The target is a DUF7455 domain-containing protein from Actinomycetes.

Target sequence: MKAQILERPVLDEPQLSAANRCDACGARAWVRATMPSGGQLFFCGHHANEHLPSLVGAGAQILDERHFMND

Starting minibinder sequence: SMSYEEIARRILEIAKGRGAEVIVTPDEKKRRIIVFVIIGDGPKGPHRSEAAIKEAFKALEEIKELLRSAGFEIEERRPESDDNVITLNAKRN

The two are predicted to dock like this:
Amino acid sequence: MKAQILERPVLDEPQLSAANRCDACGARAWVRATMPSGGQLFFCGHHANEHLPSLVGAGAQILDERHFMND
Amino acid sequence: SMSYEEIARRILEIAKGRGAEVIVTPDEKKRRIIVFVIIGDGPKGPHRSEAAIKEAFKALEEIKELLRSAGFEIEERRPESDDNVITLNAKRN
Repeated sequence: MKAQILERPVLDEPQLSAANRCDACGARAWVRATMPSGGQLFFCGHHANEHLPSLVGAGAQILDERHFMND
Repeated sequence: SMSYEEIARRILEIAKGRGAEVIVTPDEKKRRIIVFVIIGDGPKGPHRSEAAIKEAFKALEEIKELLRSAGFEIEERRPESDDNVITLNAKRN
């Protein structure tokens, strides 16, 4: 359950880019939710705040890169 | 009239097995339902067929009709290039 170093090969390099767009509004996405089914949703900072709690409760895995916002 | 829970359940039933995954986020306080429709496995899957994609879009239209019949007005956001998610923002007065 805690073998996390094998799952993060790059620590400070962003995985999301300006090509990744928020599924709710089309702004640049800074967060990705991956459902247990493998389906993915992307969110800007605003819509991440709105939707992530319910998606995490449904078992989604979250890539949160909001610390790169406002570069 | 149908409850938000029943509408969400019916949306999931419409999409089942039709090449789309749906995530339904009802918000009764805002009189709003947001539906994320994930079509196929993405733009590059080798198992994507024209028929499966066509069936997924039929399911999308049925979801929109259900929402309209329940009194919602729908704003549809289509995917930008390389995106396979269509988003329905349904609001009711």

All structures and outcomes here are computed rather than measured, with each change judged from its predicted interface.

## Round 1: I38K

I38K comes out far behind the starting design in the prediction. The binder's Ile38, on strand 2, rests against the target's Gly39 and Leu41. With lysine no reliable complex is predicted, probably because a charge suits this nonpolar patch poorly.

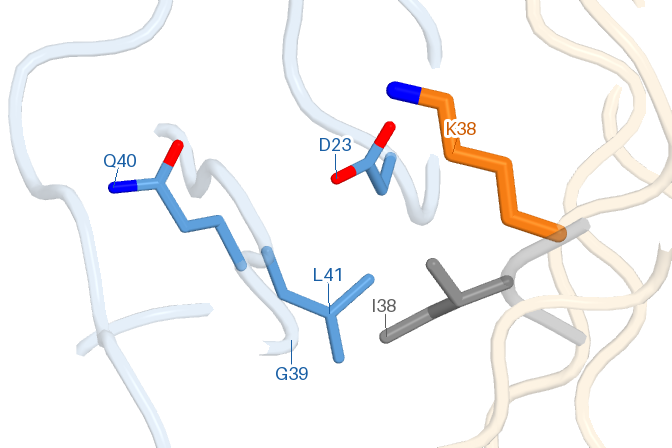
I38K near the target's Gly39 and Leu41, with the old side chain gray, the new one orange and target residues blue. Each close-up shows one of several predicted models, with close polar atoms joined by dashes; the discussion ignores those that don't recur across predictions.

## Round 2: V85A

V85A, on strand 4, is predicted to be helpful. Valine lies against the target's Asp23 and Leu41, whereas alanine only grazes Leu41. The smaller residue may let the binder settle: its Val24 backbone and Thr25 gain hydrogen bonds to target Ser54, and its Ile38 reaches target Met35. This variant becomes the template for further changes.

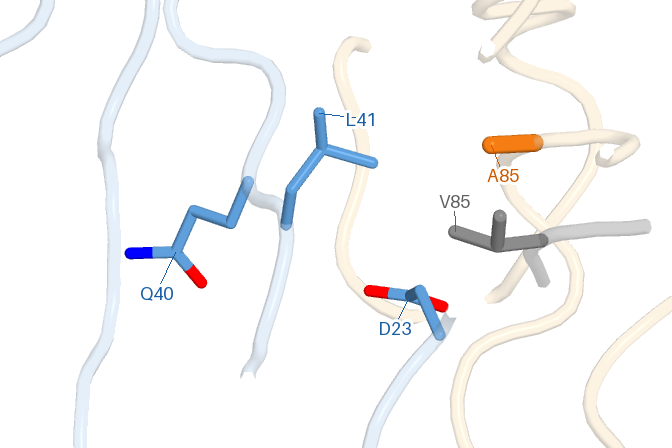
V85A beside the target's Asp23 and Leu41.

## Round 3: E21F+T25G

E21F+T25G falls far behind in the prediction. On the template's strand 1, Glu21 hydrogen-bonds to target Ser37, and Thr25 to target His51 and Ser54. Neither replacement can make these side-chain bonds, and no convincing placement emerges. Either change could be responsible.

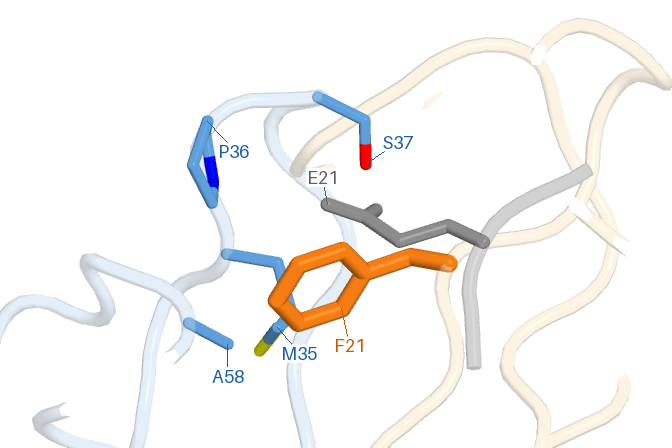
E21F laid onto the template's pose, near the target's Met35 and Ser37.

## Round 4: I34L

I34L is predicted to be very harmful. Both side chains touch the target's His51 from strand 2, but the binder loses its hydrogen bonds to target Ser54, and its Arg77 leaves target Cys25. Leucine's different branching may disturb how the sheet sits.

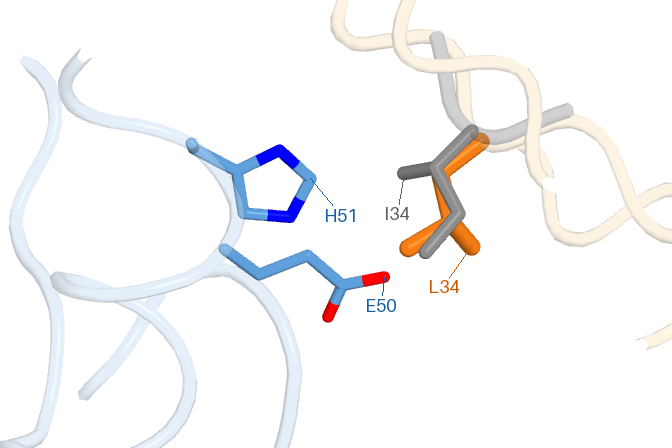
I34L beside the target's Glu50 and His51.

## Round 5: F36K

The prediction puts F36K far behind. Binder Phe36, on strand 2, nestles among the target's Asp23, Ala24, Leu41, Phe43 and His51. Lysine leaves the binder without a dependable placement, suggesting that this largely nonpolar site needs a broad hydrophobic group.

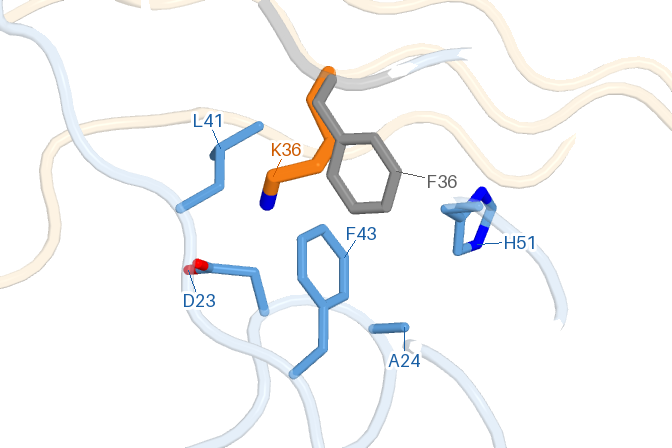
F36K laid onto the template's pose, among the target's Leu41, Phe43 and His51.

## Round 6: P46I

P46I is predicted to be harmless but no improvement, so the template stays. This binder loop residue trades contact with target Gly39 for neighboring Gly38, apparently an even exchange.

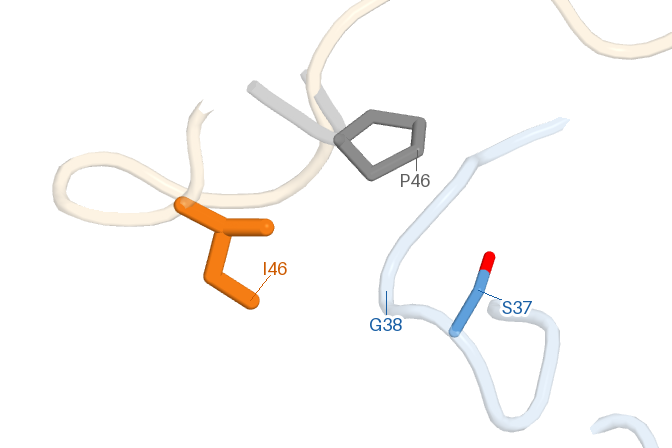
P46I near the target's Ser37 and Gly38, with the old binder laid onto the new pose.

## Round 7: T25N

T25N trails the template by a wide margin in the prediction. Asparagine keeps the hydrogen bond to target His51, but neither it nor the binder's Val24 backbone bonds to target Ser54. Threonine's short, branched side chain probably holds its hydroxyl where it can serve both helix residues.

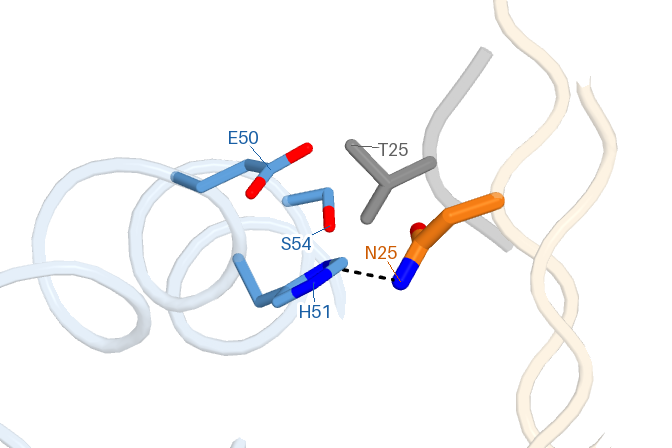
T25N facing the target's His51 and Ser54.

## Round 8: K44H

K44H, in a binder loop, comes out behind in the prediction. Lysine has no lasting partner, while histidine brushes the target's Gly38, Gly39 and Gln40. Gains elsewhere, including a salt bridge from binder Lys30 to target Glu50, seem not to offset the lost hydrogen bonds to target Ser54.

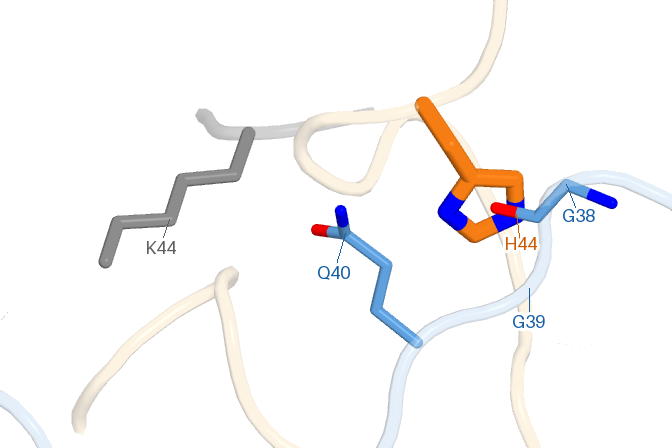
K44H near the target's Gly38, Gly39 and Gln40, with the old binder laid onto the new pose.

## Round 9: E21L+R77W

Together, E21L+R77W are predicted to be very harmful. In the template, Glu21 bonds to target Ser37, while Arg77 on strand 3 bonds to the backbone of target Ala24. The variant yields no trustworthy complex, perhaps because hydrophobic replacements forfeit these polar links, though their separate effects are unresolved here.

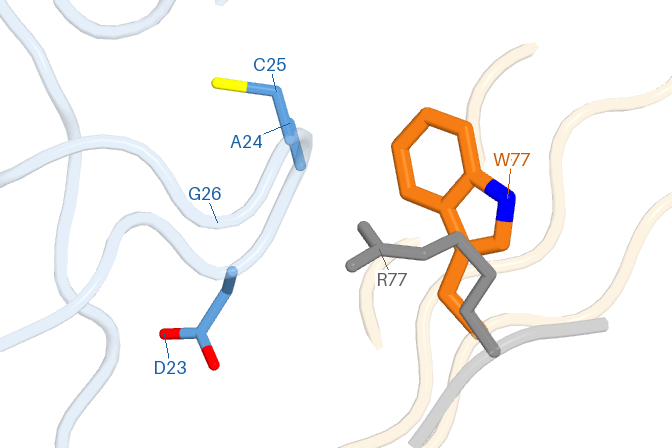
R77W laid onto the template's pose, by the target's Ala24 and Cys25.

## Round 10: R32W

R32W lands far behind in the prediction. Binder Arg32, on strand 2, forms a salt bridge with target Glu50, whereas tryptophan finds no stable partner. The binder shifts and loses its hydrogen bonds to the target's His51 and Ser54, so the charge pair likely anchors it along this helix.

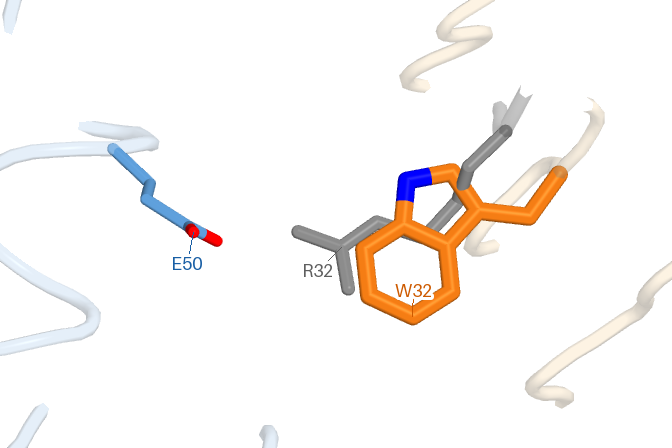
R32W opposite the target's Glu50.

## Round 11: N84D

N84D, on strand 4, is predicted to do considerable harm. Asparagine skims target Gln40, and aspartate instead skims target Asp23, while binder Ile38 loses target Met35. Repulsion between the acids is plausible, but such faint contacts hardly explain so large an effect.

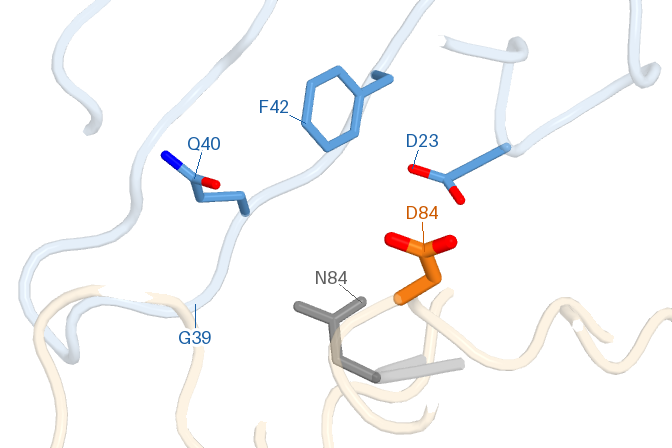
N84D near the target's Asp23 and Gln40.

## Round 12: I38E

With I38E, the design drops far behind in the prediction. The template's isoleucine contacts the target's Met35 and Gly39, and glutamate, like lysine earlier, gives no credible complex. The patch appears to reject charge of either sign.

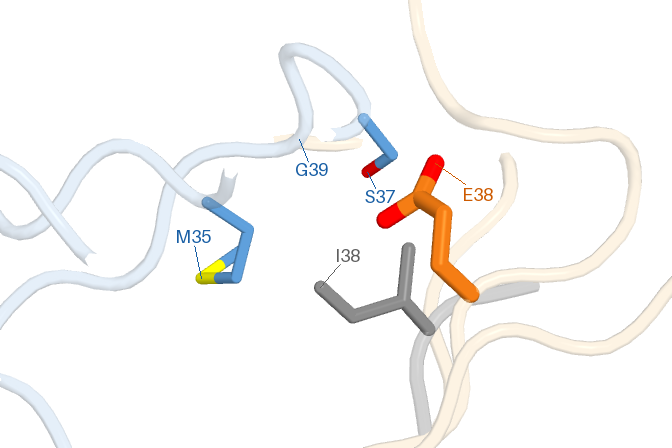
I38E beside the target's Met35 and Gly39.

## Round 13: E21L

E21L alone is predicted to be very harmful. Leucine still touches target Met35 but cannot hydrogen-bond to target Ser37, and the binder moves, giving up its bonds to target Ser54. Glutamate's polar tip may keep strand 1 aligned.

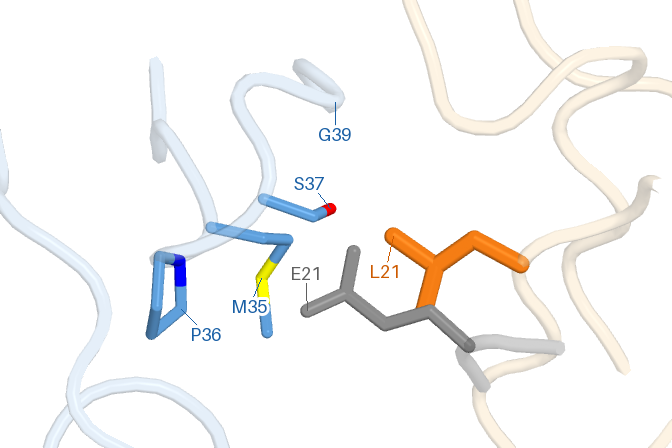
E21L beside the target's Met35 and Ser37.

## Round 14: D41Q

D41Q comes out ahead in the prediction and joins the template. Neither residue at this binder loop position steadily contacts the target. Elsewhere, binder Arg77 gains a hydrogen bond to the backbone of target Asp23, and binder Ile38 leaves target Met35. These contacts do not clearly explain the gain.

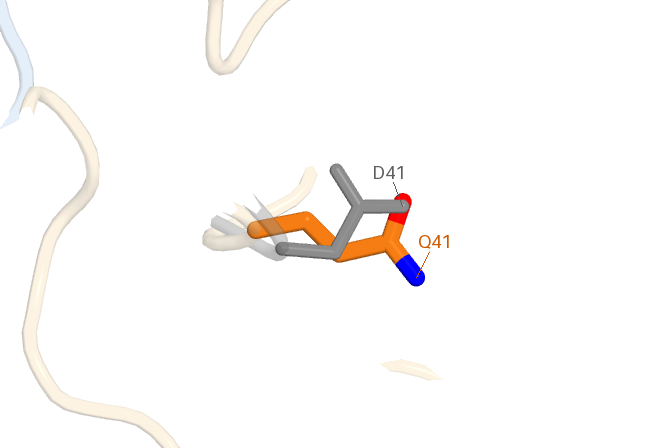
D41Q, with no target residue close enough to be drawn.

## Round 15: I23V+P79R

I23V+P79R is predicted to be helpful, and both changes enter the template. On binder strand 1, Val23 keeps the target's Met35, Ser54 and Leu55 but loses Leu41. On strand 3, where proline scarcely reaches target Asp23, arginine forms a salt bridge with it, bonds to the backbone of target Gln40 and lies against target Phe42. These new contacts may account for the gain, but neither change is tested alone.

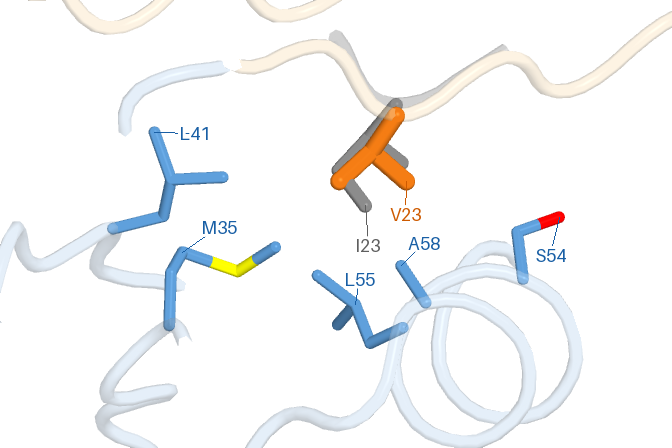
I23V among the target's Met35, Leu41 and Leu55.

## Round 16: V23L+I34E

V23L+I34E comes out about level in the prediction and is not kept. Binder Leu23 regains target Leu41. Binder Glu34 hydrogen-bonds to target His51 but sits near the like charge of target Glu50, which now pairs with binder Lys30. Benefits and costs may cancel.

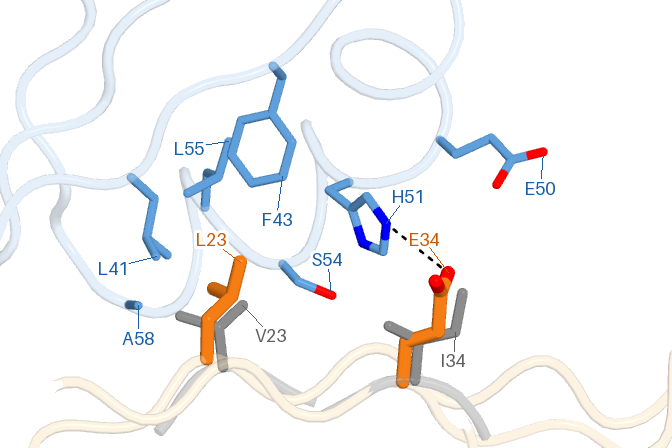
V23L+I34E near the target's Leu41, Glu50 and His51.

## Round 17: R79F

R79F is predicted to be roughly neutral, leaving the template unchanged. The binder shifts, and phenylalanine lies along the target loop from Asp23 to Gly26. This packing may compensate for the loss of arginine's salt bridge and hydrogen bond.

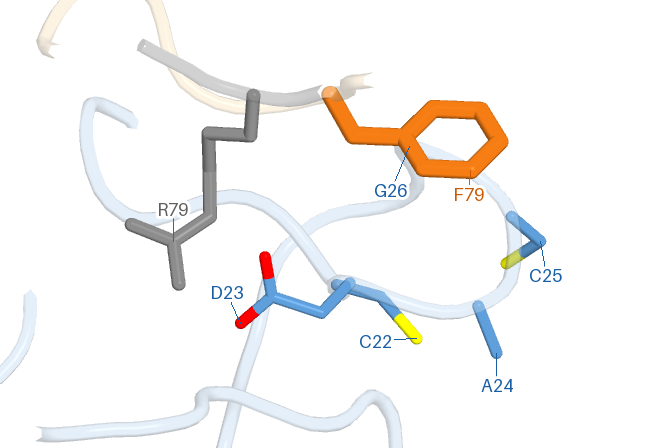
R79F along the target's Asp23 to Gly26, with the old binder laid onto the new pose.

## What the predictions favor

The best design carries I23V+D41Q+P79R+V85A and comes out far ahead of the start, with a confidently predicted interface.

Final sequence: SMSYEEIARRILEIAKGRGAEVVVTPDEKKRRIIVFVIIGQGPKGPHRSEAAIKEAFKALEEIKELLRSAGFEIEERRRESDDNAITLNAKRN

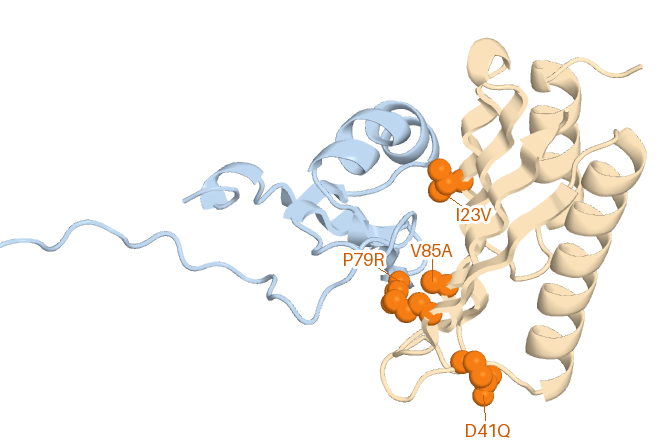
The final complex, with the target pale blue, the binder pale orange and side chains that differ from the start as orange spheres.

The predictions favor a binder sheet with a nonpolar center: an aromatic Phe36 against the target's Leu41, Phe43 and His51, a hydrophobic Ile38 by target Met35 and Gly39, an aliphatic residue at position 23 and a small one at 85.

Around that center they favor well-placed polar groups, pairing binder Glu21 with target Ser37, binder Thr25 with target His51 and Ser54, and binder Arg32 with target Glu50. Binder position 79 accepts either arginine or phenylalanine beside target Asp23, and glutamine is preferred to aspartate at 41.

In the binder, they disfavor lysine at 36, either charge at 38, leucine at 34, aspartate at 84, histidine at 44 and hydrophobic replacements for the polar anchors. They also weigh against changes that cost strand 1 its hydrogen bonds to the target's Ser54.